Designing a nanobody against a Bacillota glycosyltransferase

How can a binder cover an oily surface while also satisfying the polar groups around it? This site on a Bacillota glycosyltransferase is largely helical, with aromatic and aliphatic side chains lying beside charged residues and hydrogen-bonding backbone. All structures and changes in binding described here come from computation, not experiment.

Target sequence: MIFVTVGTHEQSFDRLLIEIDRYAKENCLSKESIVVQKGYSNYELKHVTAQTMFSIEEMSNFYEKADLILTHGGPGSMFPAWILGKPIIAIPRQAKFNEHVDNHQLEFCDFMESKGKLVAVKDISELSNTIDVVMKKVQIKGHESKTQLFLDRFESEVESILGGQR

Starting nanobody: QVQLVETGGGLVQAGGSLRLSCAASGNISSIEVMGWFRQAPGKQRELVAAIDSDGIPVYADSVKGRFTISRDNTKGSVYLQMNSLKPEDTAVYYCAAIDEYSMDMEFPYWGRGTQVTVSS

Computed backbone of the complex, before any changes:
Amino acid sequence: MIFVTVGTHEQSFDRLLIEIDRYAKENCLSKESIVVQKGYSNYELKHVTAQTMFSIEEMSNFYEKADLILTHGGPGSMFPAWILGKPIIAIPRQAKFNEHVDNHQLEFCDFMESKGKLVAVKDISELSNTIDVVMKKVQIKGHESKTQLFLDRFESEVESILGGQR
Amino acid sequence: QVQLVETGGGLVQAGGSLRLSCAASGNISSIEVMGWFRQAPGKQRELVAAIDSDGIPVYADSVKGRFTISRDNTKGSVYLQMNSLKPEDTAVYYCAAIDEYSMDMEFPYWGRGTQVTVSS
């Protein structure tokens, strides 16, 4: 299952929502395969399970059940996925698309990607291929779960957060 | 910048309850994550619970089912309801925060801490 969240920001993120709906249609996915928290977007998704907001319990369950998390470039939306050791594709909001007032999410995503902590997608046309590549990496690594593959990369960072110095 | 002040620590009997509060000041609208860490004598600081701006909580396994984190985004406050307290919960509890301009998932903002002591 893929969980997609755009956060609670009032600005729309239709660029992402349109592409994930197209991906589900093109790959003939069941509606339960992708779950989307769409926020205040006006785009009506047709091929995925989507709501404006989910309950806190539902959101927590989606983070726990997901094989892959797609989110915007905010630390808040990434943090539950990071602590749970989930694979993350981040789509940073960009000022040129009127998704945010500045481009600080681009800088954050570039930094985190350079550390191997997530995969960033800045050009939405690359999202579908990026999803396929991330999902294949788990299969190529000898039937290890996707969680175990990403846990190996994140374990030192979680230990640093939990036991780190000021 | 963000400043954090903890209150609500104290002495409590095993099986009792305590509620911690943390008030943020400064640029509270930029806060993405608030959380509670603790450090027991002779141990490393550990995450207890954290909550994002959407209200999604994460908990350490040792406190699941006993502790509840909650957040008031308007006030920039985070709370930790601690039930069924055990002597091993004795620690200094620190409030911490991440803002939207943080360059890593490390917590740059910390309170001074509040002591929680659970007697048997």

Numbering runs sequentially along each chain rather than by an antibody scheme. Every change is in the binder, whose three binding loops are CDR1, CDR2 and CDR3. Each variant is built on the running best and compared with it.

1. What does M103K in CDR3 do? Prediction: It is expected to stabilize the complex and becomes the running best. The methionine rests against target F111, whereas the lysine forms a salt bridge with target E107. A long, positively charged side chain probably suits a position within reach of that carboxylate.

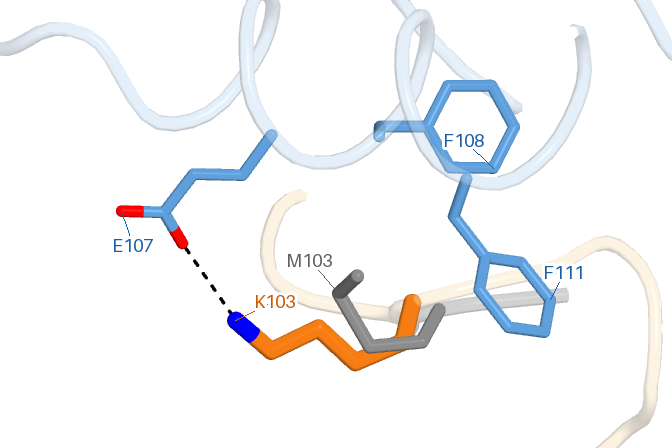
M103K near target E107, F108 and F111, with the old side chain gray, the new one orange and target residues blue, as in all close-ups. Here and below, any dashes link polar atoms that lie close in one sampled model; the description keeps to bonds found in a majority of the models.

2. How do S53I and V58H in CDR2 fare with P108D in CDR3? Prediction: Together they are predicted to stabilize the complex, and all are carried forward. Binder V58 touches target F79, P80 and I83, while histidine keeps only I83. Binder D52 moves from target G76 to P80, and binder I56 leaves target I56. Positions 53 and 108 make no lasting contact before or after. The contacts do not explain the gain, and no single change can claim it.

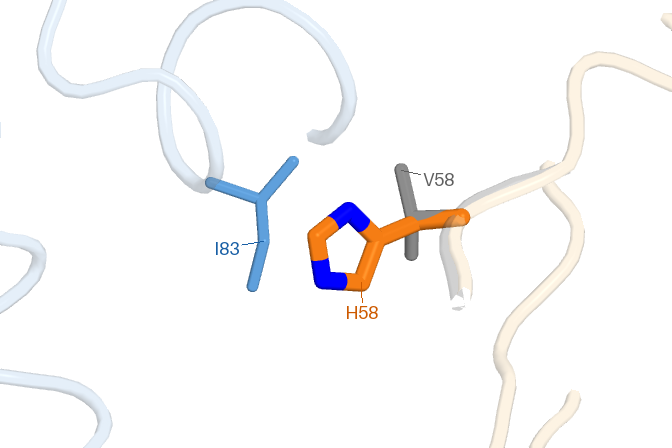
V58H beside target I83, with the old binder laid onto the new pose.

3. What follows from E32M in CDR1 with D52V and G55M in CDR2? Prediction: A large destabilization is expected, and the running best stands. Binder E32 hydrogen-bonds to the backbone of target G76, which methionine only grazes. V52 trades target P80 for G76 and F79. As the binder repositions, M55 covers target M59, S60, Y63 and P80, while binder I56 leaves M59, Y63 and P80 for target E57 and a backbone hydrogen bond to S60. The new contacts apparently cannot repay those lost.

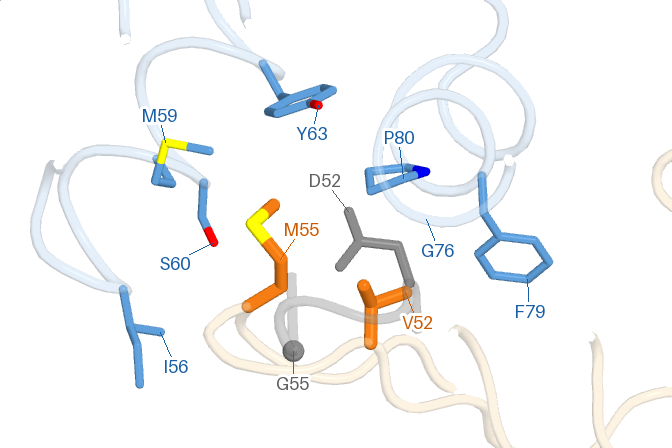
G55M and D52V among target I56, M59, S60, Y63, G76, F79 and P80.

4. What about D52E in CDR2 with E100S and F107L in CDR3? Prediction: The set is predicted to destabilize the complex greatly and is dropped. In the running best, binder D52 meets target P80, E100 hydrogen-bonds to target H104, and F107 lies against target F79. The variant cannot be placed reliably. Shortening a polar partner and removing an aromatic ring may both cost, but their shares are unknown.

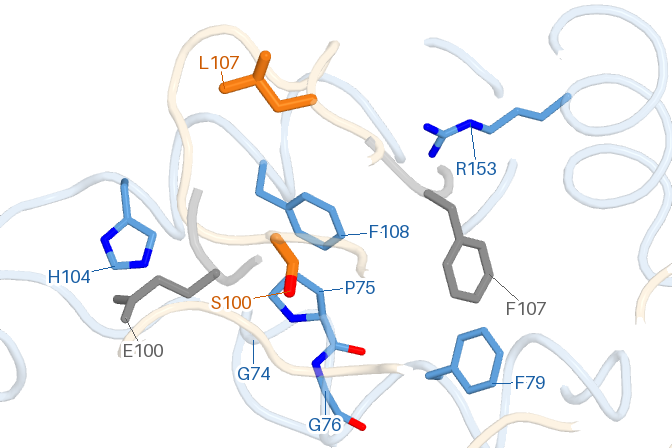
F107L and E100S laid onto the earlier pose, near target G76, F79, H104 and F108.

5. What happens with D54V in CDR2? Prediction: Computed stability is essentially unchanged, so aspartate stays. Its hydrogen bond to target T8 gives way to glancing contact with target T8 and I56. That bond seems to add little, perhaps because water can satisfy the same groups.

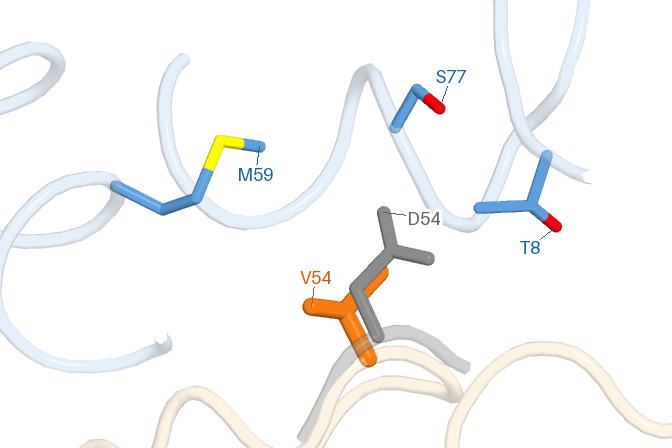
D54V near target T8, M59 and S77.

6. How does I56E in CDR2 combine with I98P and D108N in CDR3? Prediction: These changes are expected to destabilize the complex severely and are discarded. Binder I56 normally nestles among target M59, S60, Y63 and P80, I98 touches target F79, and D108 has no regular partner. No dependable arrangement emerges for the variant. Plausible causes are a charge in a largely nonpolar patch and a proline constraining the base of CDR3.

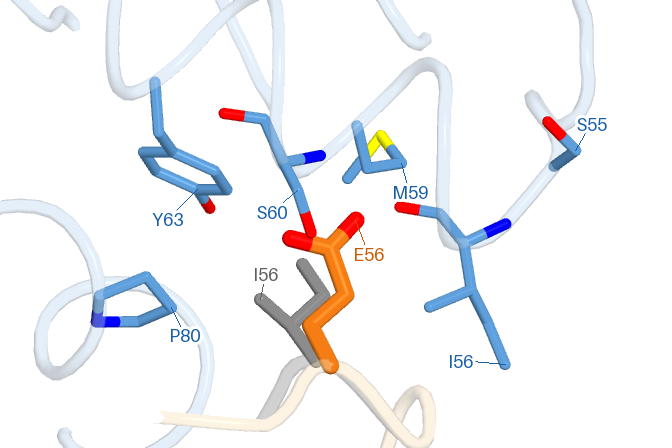
I56E laid onto the earlier pose, near target M59, S60, Y63 and P80.

7. What is the effect of V33I in CDR1? Prediction: It is predicted to destabilize the complex strongly, so valine remains. Valine touches target F79, and isoleucine also reaches target P75 and G76, while binder D52 loses target P80. The extra carbon probably crowds a snug spot. More contact need not mean a better fit.

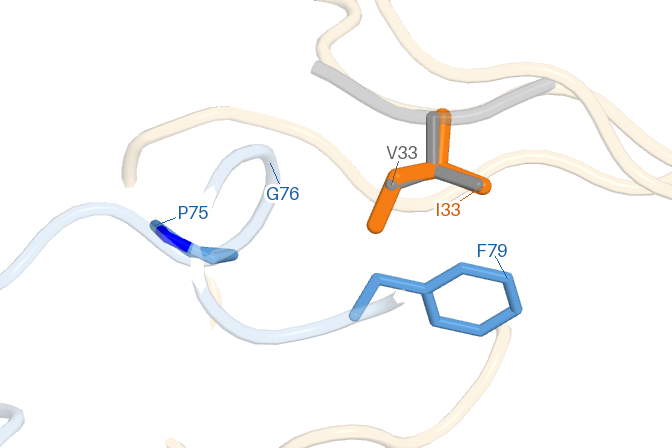
V33I beside target P75, G76 and F79.

8. How does S102F in CDR3 fare? Prediction: The complex is expected to be greatly destabilized, and serine is kept. Serine only brushes target F108, and the phenylalanine variant has no trustworthy placement. So faint a contact does not explain the loss, though a bulky hydrophobic group might disturb the loop's shape.

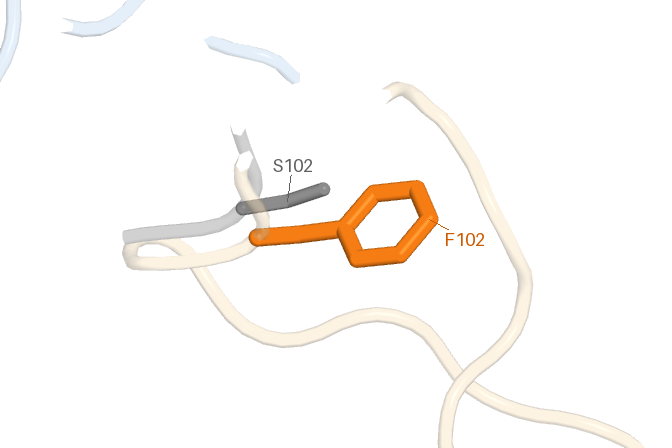
S102F, with no target residue close enough to be drawn.

9. What comes of D54N in CDR2 with I98M and Y101T in CDR3? Prediction: The trio is predicted to destabilize the complex and is set aside. N54 exchanges the hydrogen bond to target T8 for contact with M59, and M98 still meets target F79. T101 keeps target H104 but lacks the tyrosine's hydrogen bond to target D102. The binder also moves: its D52 and I56 leave target P80, and its H58 swaps target I83 for F79 and P80. Since variant 5 tolerates losing the T8 bond, the cause may lie elsewhere.

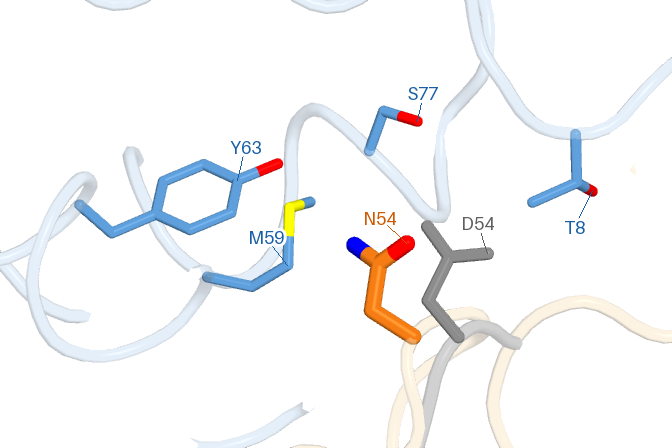
D54N near target T8, M59, Y63 and S77.

10. What about E32V in CDR1 with I56L and P57T in CDR2? Prediction: Modelling indicates a large destabilization, so none is retained. V32 touches target G76 without the glutamate's backbone hydrogen bond. Binder L56 keeps isoleucine's partners, T57 loses proline's faint contact with target I56 and S60, and binder D52 leaves target P80. The missing hydrogen bond is a suspect, as is a looser CDR2 without proline.

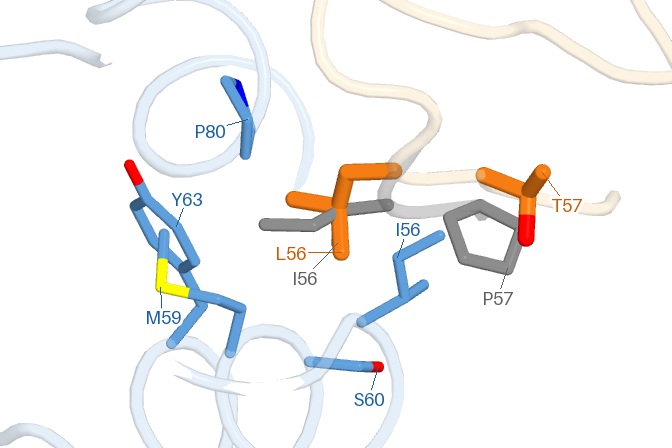
I56L and P57T near target I56, M59, S60, Y63 and P80.

11. What results from E32D in CDR1 with S102I and F107N in CDR3? Prediction: They are expected to destabilize the complex sharply and are dropped. The original residues bond to target G76, brush target F108 and rest against target F79, respectively. The variant's placement is too uncertain to assign contacts. Aspartate may be too short, isoleucine too bulky, or asparagine too polar for its aromatic neighbour.

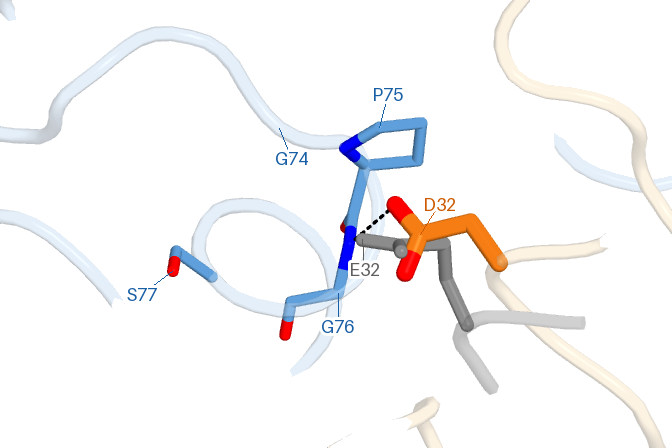
E32D near target G74, P75, G76 and S77.

12. What does E106F in CDR3 do? Prediction: It is predicted to destabilize the complex, so glutamate stays. Glutamate has no consistent partner, whereas phenylalanine reaches target E157, V158 and I161. The binder settles differently, its H58 gaining target F79 and P80 while its I56 loses P80. Reaching this outlying patch may compromise the main fit.

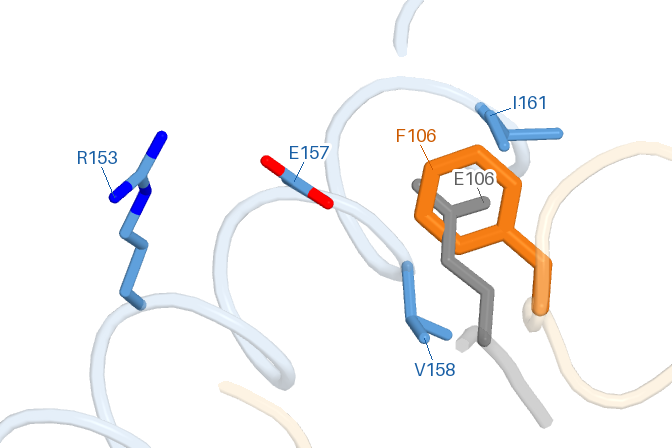
E106F near target R153, E157, V158 and I161.

13. How do D52Y and D54N in CDR2 fare with Y101D in CDR3? Prediction: A large destabilization is computed, and the running best is unchanged. Binder D52 normally meets target P80, D54 bonds to target T8, and Y101 engages target D102 and H104. No credible docking arrangement is found for the variant. A ring at 52 may crowd the interface, and aspartate at 101 may repel target D102.

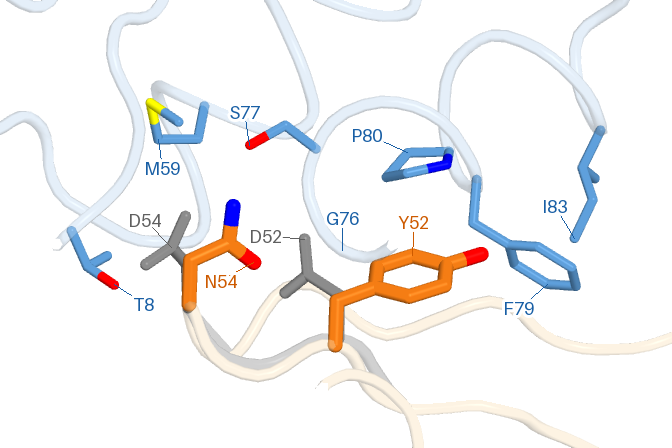
D52Y and D54N near target T8, M59, G76, F79 and P80.

14. What happens with Y101V in CDR3? Prediction: This change is expected to destabilize the complex greatly and is rejected. Tyrosine hydrogen-bonds to target D102 and leans on target H104, while valine holds neither. Binder framework residue L47 gains target I83, and binder I56 gains target I56, without making up the loss. The ring's reach and its hydroxyl both plausibly matter.

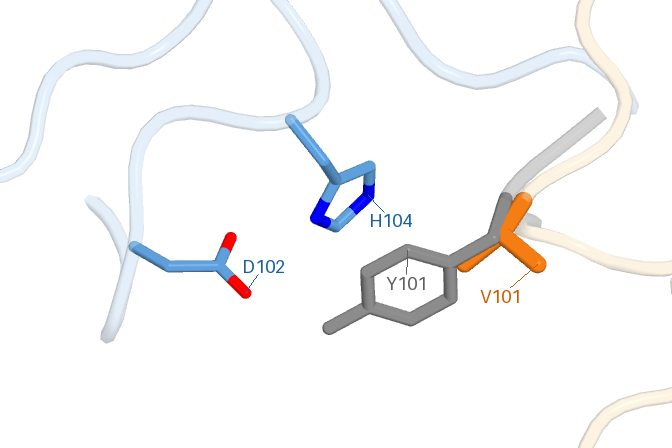
Y101V beside target D102 and H104.

15. What is the effect of D52N in CDR2? Prediction: It is predicted to stabilize the complex and becomes the running best. Asparagine keeps aspartate's contact with target P80, adds contact with target G76 and hydrogen-bonds to its backbone. A neutral amide of similar size can donate a hydrogen bond and is cheaper to bury than a carboxylate, which may explain the gain.

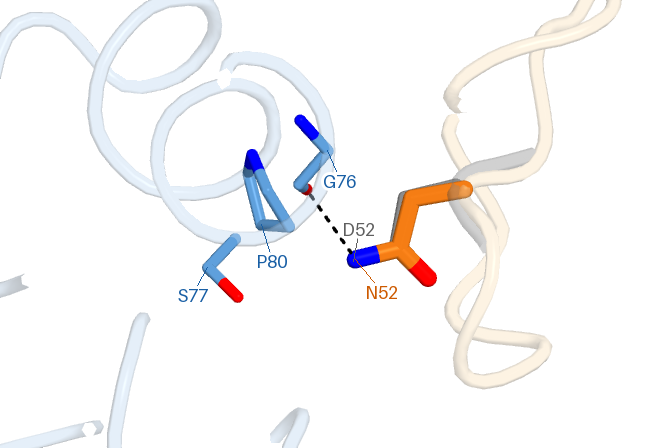
D52N beside target G76, S77 and P80.

16. What follows from N52Y in CDR2? Prediction: The model points to a large destabilization, so asparagine stays. Tyrosine touches target F79 and P80 but gives up G76 and its hydrogen bond, and binder I56 loses target P80. The ring appears too large for this position.

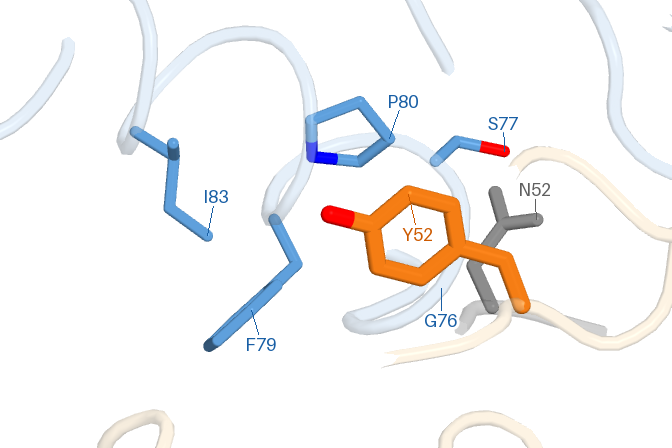
N52Y near target G76, S77, F79, P80 and I83.

17. How does G55Y in CDR2 fare? Prediction: It is expected to leave stability about the same, and glycine remains. Glycine skims target I56, and tyrosine makes fuller contact with it. There seems to be room for a ring here, but little to gain.

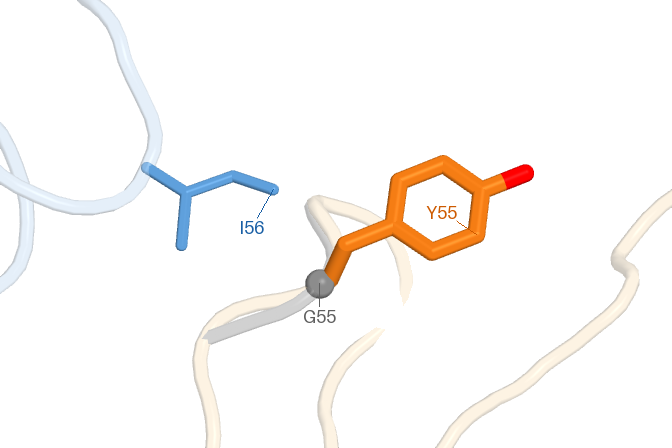
G55Y beside target I56.

18. What comes of E32D in CDR1, N52L in CDR2 and M105Y in CDR3? Prediction: Together they are predicted to destabilize the complex heavily and are discarded. D32 loses target P75 and G76, and L52 trades target P80 for F79, so neither hydrogen-bonds to G76. Y105 keeps target P75, F79 and W82 but exchanges M78 and M112 for F108. In the altered orientation, binder I56 leaves target Y63 and P80, and E100 loses its bond to target H104. Binder H58 gains target P80 and D104 pairs with target K115, apparently too little to offset such widespread disruption.

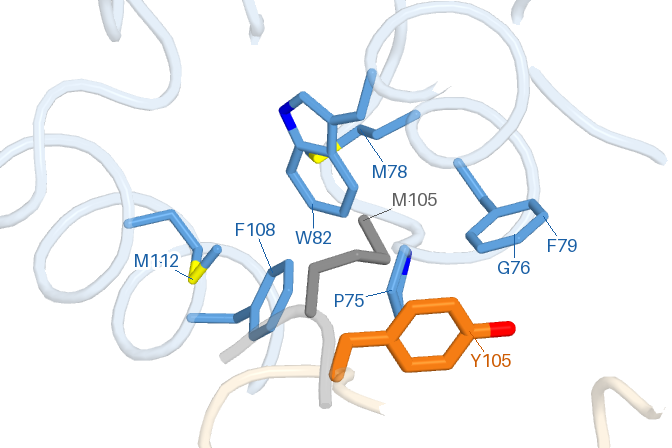
M105Y among target P75, G76, M78, F79, W82, F108 and M112.

The best design overall is variant 15, carrying D52N, S53I, V58H, M103K and P108D. Its complex is predicted to be far more stable than the starting one, and its interface is modelled with confidence.

Final nanobody: QVQLVETGGGLVQAGGSLRLSCAASGNISSIEVMGWFRQAPGKQRELVAAINIDGIPHYADSVKGRFTISRDNTKGSVYLQMNSLKPEDTAVYYCAAIDEYSKDMEFDYWGRGTQVTVSS

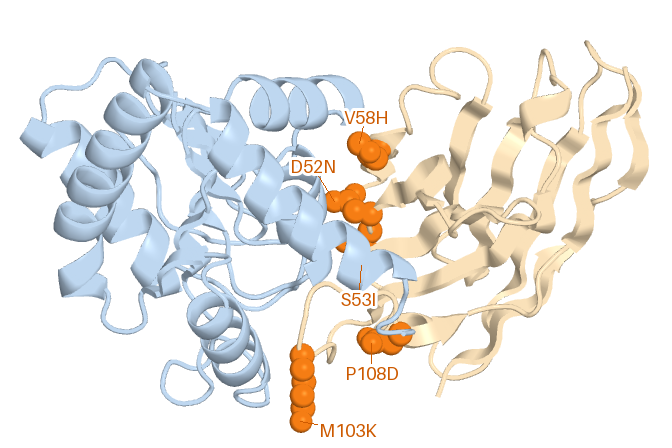
The final complex, with the target pale blue, the binder pale orange and side chains that differ from the start as orange spheres.

What does this target want from a binder? The predictions favor a close-fitting nonpolar core, with binder V33, A50, I98, M105 and F107 around target F79. Flexible M105 also reaches target P75, M78, W82 and M112, while binder I56 covers target M59, S60, Y63 and P80, and H58 meets target I83.

Around that core, they favor well-placed polar groups: binder E32 and N52 at the backbone of target G76, E100 at target H104, Y101 at target D102 and H104, and D104 at target K117. Lysine is preferred to methionine at binder 103, although its salt bridge is not a persistent contact in the final model. Single changes support V33, N52, Y101, S102 and K103 directly, while the other preferences rest on contacts or combined changes.

Binder positions 54 and 55 each tolerate a substitution without predicted benefit. The predictions argue against extra bulk at 33, 52 and 102, a small nonpolar residue at 101, and an aromatic at 106 that reaches away from the main site.